Tuning a minibinder against a bacterial acyltransferase

A tryptophan near the end of the target chain, with an isoleucine and several lysines for company, marks one edge of this binding site. From there, a mix of aromatic and charged side chains stretches across a series of loops. The target is bacterial UDP-3-O-(3-hydroxymyristoyl)glucosamine N-acyltransferase, and the binder is a three-helix protein of 69 residues.

The target sequence is: MHLIKYVWAVRALIYKAFLGHVGNLSYIGKPTFIEGCKNIQIGNRVRIFPGVRMEAIGDGKIIIGDNVAIEQNVHITSMGSELKIGNNTTISGNVFITNLDHEYRNLNKSIMEQEHILSYTEIGNNSFIGYGASIQAGTILGEQCIVGTNSVVRGKFSDHSVIVGAPGKIIKYYDYQKKKWVKSL

The starting binder is: HLSRYDRLAERAIGLARRVLEELEGDPDDPDARQVRANARFFLRYVEDADESDYAVVRGFAIPFAGALQ

Predicted starting complex, target first:
């Protein structure tokens, strides 16, 4: 296990020639698929586990900060805009993050024939995105947000929000006077 | 006697404590450092958690278990 990370470090060095940026001390496990390499930037100490899929489609950009863990089988798709993942954030396995969607409301046209809906998406610093969560187009998470396992999250959430469910709802926030997480309602 | 949440929380707490104990030996490993930081955060968070936090507690437990394998 530890020895395999040297292979991932070598892959990251090779990817410096193809990605827009790869910071120091980063490693990349064997990806499933990477598209739009020039529009993908990863910072320092980024740890990408195997099976990750990153697609920067057209003018889409994927910008990953420093000290980010991206665990197994994470899928990130960006089109027409930026998708940002802040510093010190953990993206758990099987998470999906996107800034695009498909229009479906036009009758008599297939979903694949309809236009894309493009929205800026951002995950703030120091956040934890739980296993299997889905971060939908247009989602903005502030700093130190927590997303529970298998949640489906869309919308704008302030710093220090705890979000669970499908659709994702705030259940807690951090109260600095009490020095603990308190229920939002 | 114990709820489904209580059993999950006890297991997650045990995993977090094992992460802190068993992964301390390599302070230069950024993966170990990050999972230990998450374990410390989780142990404070869980003090006031209840069944409404089920998805959060489970979300932390999964990577703790994975790190100990």
């Amino acid at each position: 296990m530890h020895l395999i990370k040297y292979v991932w470090a070598v892959r990251a060095l090779i990817y410096k020639a193809f990605l827009g940026h790869v910071g120091n001390l980063s490693y990349i496990g064997k990806p499933t698929f990477i598209e739009g390499c020039k529009n993908i930037q990863i910072g320092n100490r980024v740890r990408i586990f195997p099976g990750v899929r990153m697609e920067a489609i057209g003018d889409g950009k994927i910008i990953i900060g420093d000290n980010v863990a991206i665990e197994q089988n994470v899928h990130i798709t960006s089109m027409g805009s930026e998708l940002k993942i802040g510093n010190n954030t953990t993206i758990s396995g099987n998470v999906f993050i996107t800034n695009l969607d498909h229009e479906y409301r036009n009758l008599n046209k297939s979903i694949m024939e309809q236009e894309h809906i493009l929205s800026y998406t951002e995950i703030g610093n120091n956040s934890f995105i739980g296993y299997g969560a889905s971060i939908q187009a247009g989602t903005i998470l502030g700093e130190q947000c927590i997303v529970g396992t298998n949640s489906v999250v869309r919308g704008k959430f302030s710093d220090h929000s705890v979000i669970v469910g499908a659709p994702g709802k705030i259940i807690k926030y951090y109260d600095y006077q009490k020095k603990k997480w308190v229920k939002s309602l | 006697h114990l709820s489904r949440y209580d059993r999950l929380a006890e297991r997650a707490i045990g995993l977090a404590r094992r992460v802190l104990e068993e992964l301390e030996g390599d302070p230069d490993d950024p993966d170990a450092r990050q999972v230990r930081a998450n374990a410390r955060f989780f142990l404070r968070y869980v003090e006031d958690a209840d069944e409404s936090d089920y998805a959060v507690v489970r979300g932390f437990a999964i990577p703790f278990a994975g790190a100990l394998q």

Every structure here is predicted, and every effect comes from a computed assessment of the interface rather than a measurement.

At the start, the binder's second helix sets Asp31 against target Lys5 and Arg47, and Phe41 and Tyr45 against target Ile146 and Trp181. Its third helix lies along target Phe128, Tyr131 and Thr149. All mutations are in the binder, and each mutant is built from, and compared with, the best design so far.

What does E21R do in the first helix? Predicted affinity increases, and the mutation is kept. Neither side chain holds a steady contact with the target, but binder Asp29 gains a salt bridge to target Lys5 and a hydrogen bond to Tyr27, while binder Pro30 reaches target Arg45. The benefit may therefore be indirect.

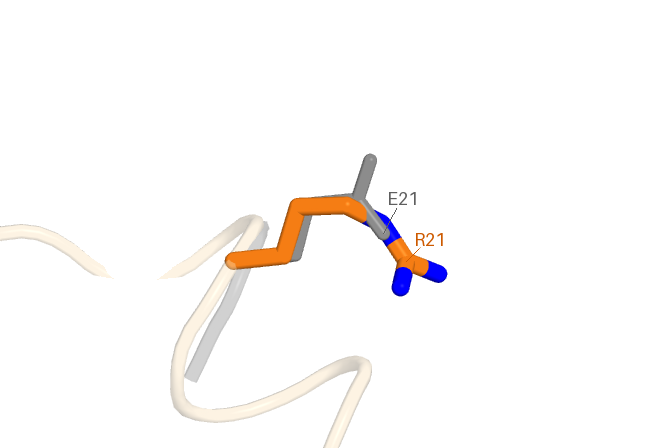
E21R has no target residue close enough to draw; close-ups show old side chains in gray, new ones in orange and target residues in blue. Throughout, dashed lines are the polar contacts of just the one model drawn; the discussion ignores those that don't recur across predictions.

How do G59A and G66R fare in the third helix? The calculation favors the pair, and both carry forward. Binder Ala59 rests on target Gly148, where glycine only grazed nearby residues. Position 66, previously without a steady partner, now lies against target Phe49 and forms a salt bridge with Glu71. Arginine's long stem and positive tip suit that combination, though either mutation could supply the gain.

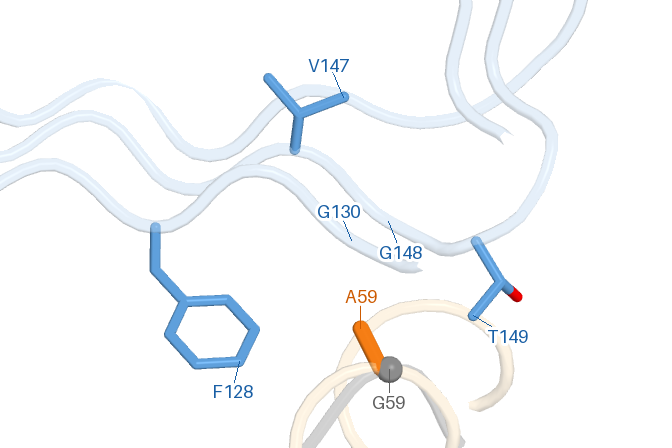
G59A with target Phe128, Gly148 and Thr149.

What about P30Y with R66N? This mutant scores below the best design so far and is dropped. Binder Tyr30 keeps proline's contacts and adds target Leu25, but Asn66 loses target Phe49 and Glu71, and binder Asp29 loses its salt bridge. Asparagine is probably too short, besides being uncharged, to replace arginine.

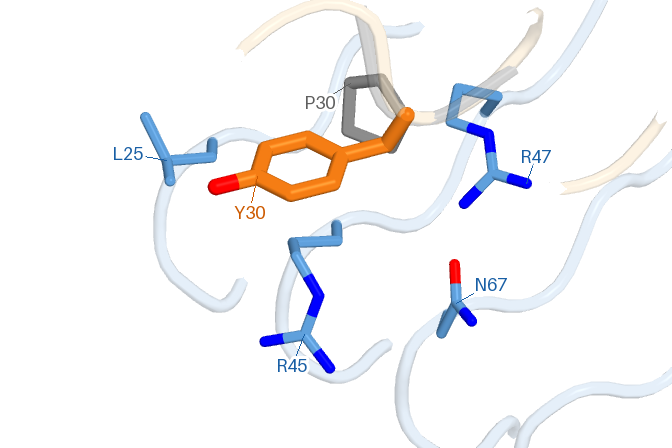
P30Y with target Leu25, Arg45 and Arg47.

Does reversing a second-helix charge with E47K matter? Predicted affinity is essentially unchanged, so glutamate stays. Neither residue engages the target steadily.

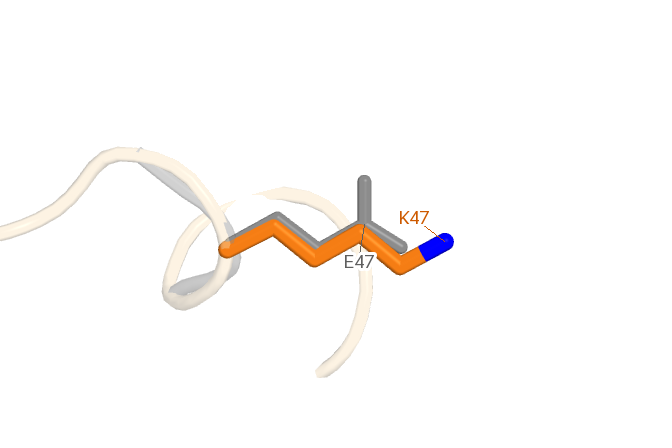
E47K, with no target residue near enough to show.

What happens with R58A and R66A together? Predicted affinity decreases sharply, and both arginines stay. Binder Ala58 only brushes target Thr149, where arginine was packed, and Ala66 gives up target Phe49 and Glu71. Binder Gln34 also loses its hydrogen bonds to the target backbone. Removing Arg66 again accompanies a setback, although never as the sole change.

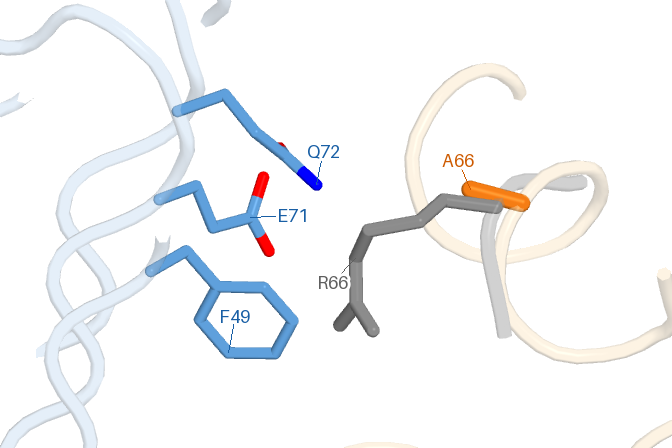
R66A with target Phe49, Glu71 and Gln72.

How does A59G combine with P63N? The pair is computed to be favorable and becomes the best design so far. Restoring glycine sacrifices packing on target Gly148, while binder Asn63 keeps proline's contact with target Phe128 and adds a hydrogen bond to Glu71. That bond, and the removal of a proline from a helix, are plausible reasons, but neither mutation is tested alone.

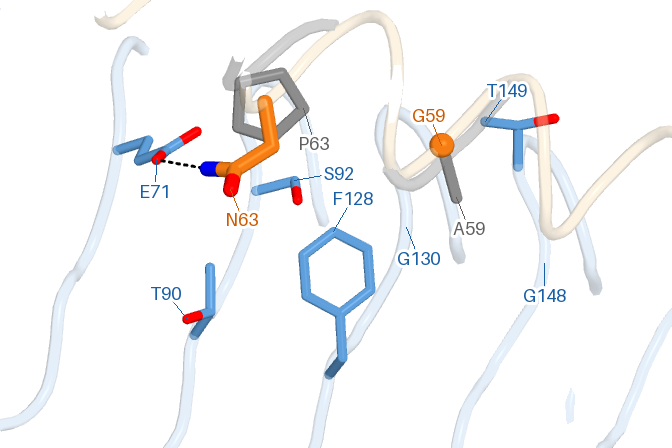
A59G and P63N with target Glu71, Phe128, Gly148 and Thr149.

What does the larger side chain of A55L bring? The mutant scores about level, and alanine remains. Leucine touches the same target residues, Gly148 and Val164, and keeps the backbone hydrogen bonds to Thr149. Its extra bulk finds no new partner.

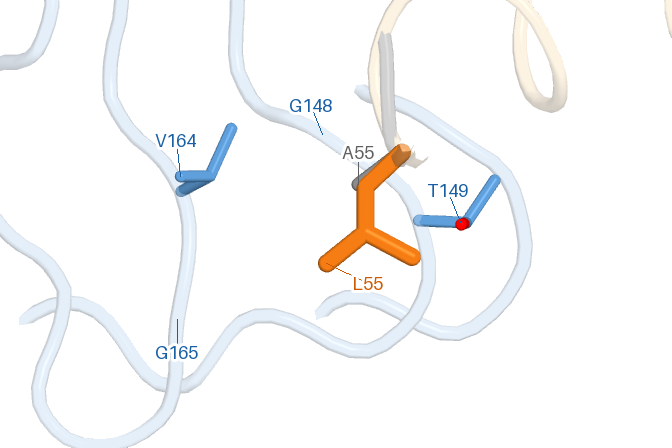
A55L with target Gly148, Thr149 and Val164.

What follows from D29S with Y45E? The calculation strongly disfavors this mutant, which is discarded. Binder Asp29 had engaged target Met1, Lys5 and Tyr27, and binder Tyr45 had lain against target Lys172 and Trp181. The mutant cannot be placed reliably, so its contacts are unknown. Glutamate may be a poor substitute for a ring beside tryptophan, though losing Asp29 could matter too.

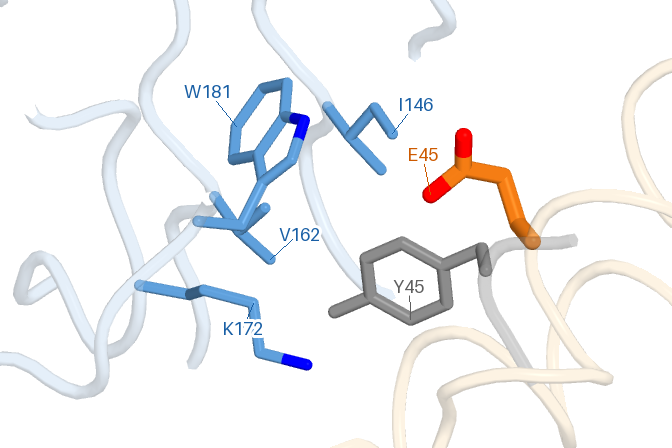
Y45E with target Ile146, Val162, Lys172 and Trp181.

And D26M, in the loop after the first helix? It is expected neither to help nor to hurt, and is not adopted. Aspartate and methionine alike only skim target Met1.

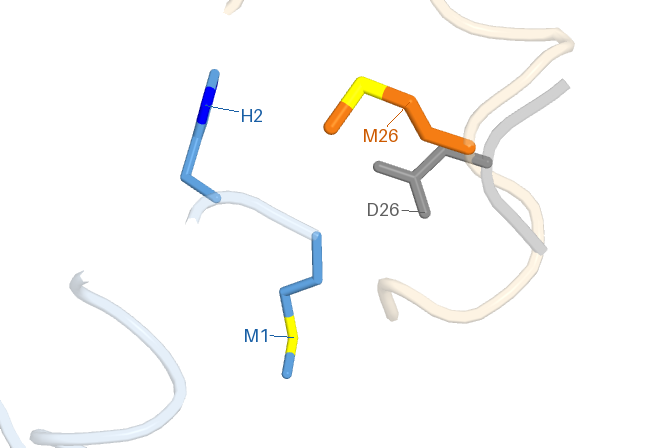
D26M with target Met1 and His2.

What if Y45S is paired with D53Y? The result scores far below the best design so far and is set aside. The mutations remove the ring against target Trp181 and the loop aspartate that paired with target Lys172. With no dependable binding arrangement to inspect, one can only infer that a tyrosine at 53 does not make up for those losses.

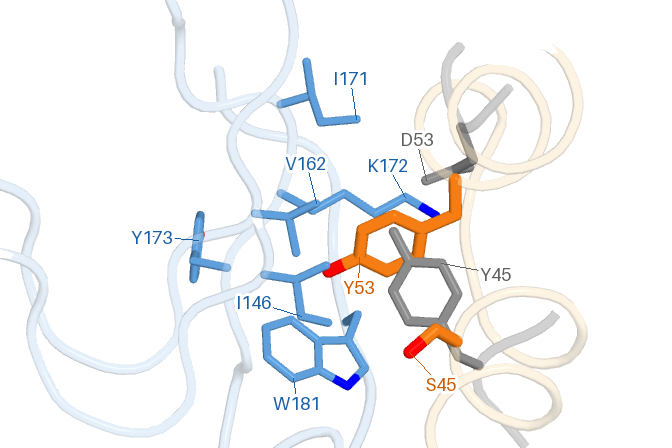
D53Y and Y45S laid onto the earlier design's pose, with target Ile146, Lys172 and Trp181.

Does lengthening an acid with D48E make a difference? Predicted affinity hardly moves, so aspartate is retained. This second-helix position keeps its backbone hydrogen bond to target Lys172 but loses its salt bridge to Lys180, suggesting that the bridge contributes little.

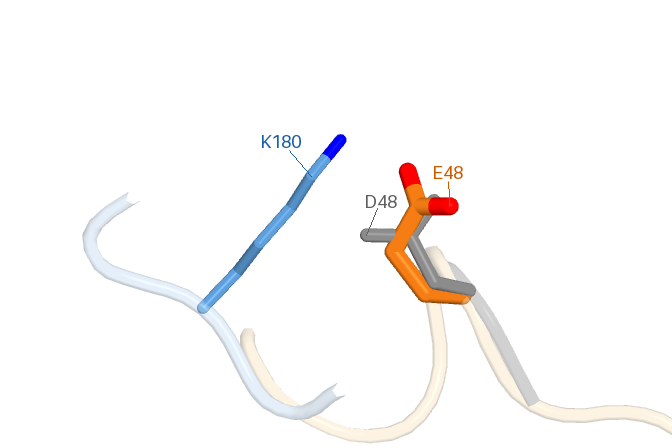
D48E with target Lys180.

Where do Q34K and Y45D lead? They are computed to be highly unfavorable and are not kept. Binder Gln34 had hydrogen-bonded to target Arg47 and the backbone of Asn67 and Asn88. Lysine would bring a positive charge near that arginine, while aspartate again removes the ring at binder position 45. Either could be responsible, and the modelled complex is too uncertain to show new contacts.

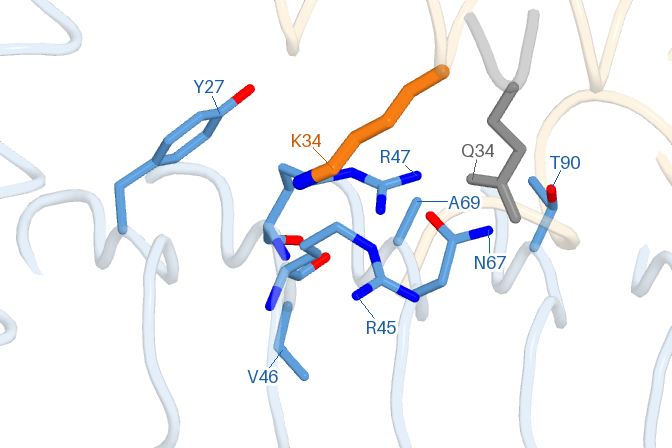
Q34K laid onto the earlier design's pose, with target Arg45, Arg47, Asn67 and Thr90.

What comes of adding acids through P30D and A55E? The calculation shows no clear preference, and neither is retained. Binder Asp30 sits against target Arg45 and Arg47 as proline did, without forming a salt bridge. Binder Glu55 trades packing on target Val164 for another hydrogen bond to Thr149, while binder Asp29 and Asp31 shed some contacts. Gains and losses may cancel.

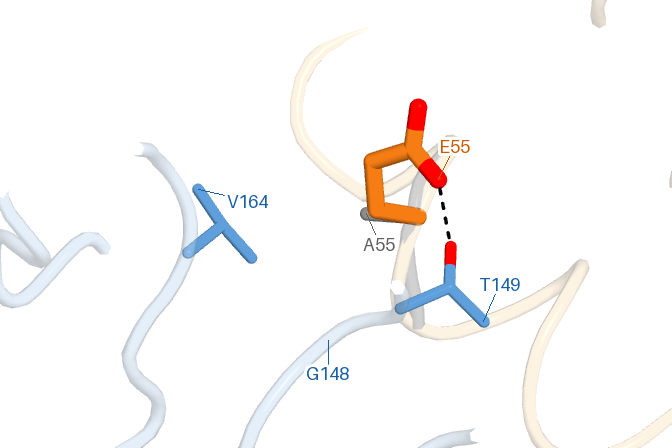
A55E with target Gly148, Thr149 and Val164.

How about D31N with I62E? Predicted affinity decreases steeply, and the pair is rejected. Binder Asn31 avoids the like charge of target Glu71 and touches Arg47 and Phe49, but forfeits the salt bridge to Lys5. Binder Glu62 still meets target Tyr131, now with a charged side chain in place of a hydrophobic one. Both changes could be costly.

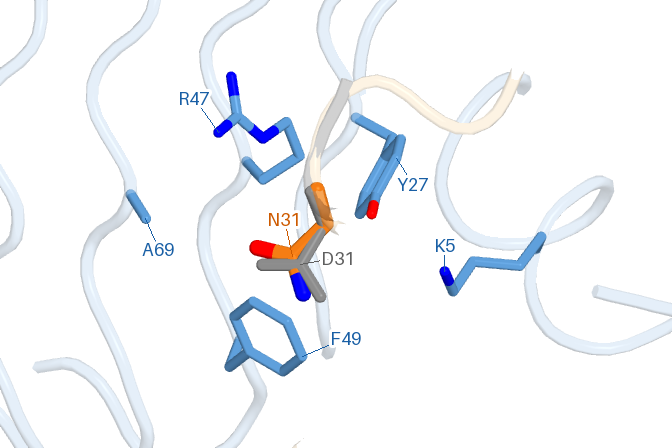
D31N with target Lys5, Tyr27, Arg47 and Phe49.

What does removing a hydroxyl with Y45F do? The mutant scores about the same, and tyrosine stays. Phenylalanine preserves the packing against target Lys172 and Trp181. Alongside the glutamate, serine and aspartate mutants, this suggests that the ring is what matters, although each of those carried a second mutation.

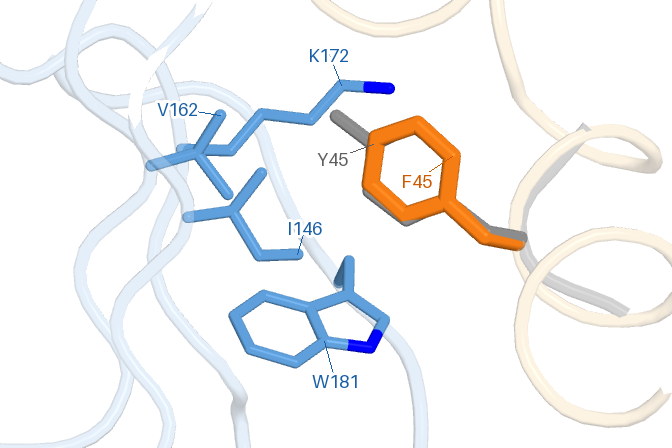
Y45F with target Ile146, Val162, Lys172 and Trp181.

The best design overall carries E21R, P63N and G66R, with position 59 back at glycine. It scores far above the start, and its interface is predicted with confidence.

Its sequence is: HLSRYDRLAERAIGLARRVLRELEGDPDDPDARQVRANARFFLRYVEDADESDYAVVRGFAINFARALQ

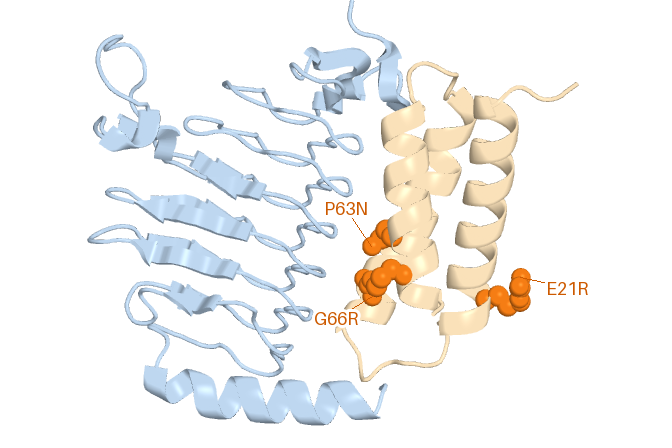
The final complex, with the target in pale blue, the binder in pale orange and side chains that differ from the start as orange spheres.

For this target, the predictions favor an aromatic ring at binder position 45, either tyrosine or phenylalanine, joining Phe41 against target Trp181. They also favor approaching target Glu71 with a hydrogen-bonding asparagine at binder position 63 and a long, positive arginine at 66 that also covers target Phe49. The preferred designs keep binder Asp29 and Asp31 by target Lys5, binder Gln34 by the target's loop backbone, binder Asp53 by target Lys172, binder Arg58 on target Thr149 and hydrophobic binder Ile62 on target Tyr131. Most of this evidence comes from paired mutations, so individual contributions remain inferred.

The changes tried at binder positions 26, 47, 48 and 55 make little computed difference. The predictions argue against small polar or acidic residues at 45, short side chains at 66, and combinations that neutralize the acids facing the target's Lys5.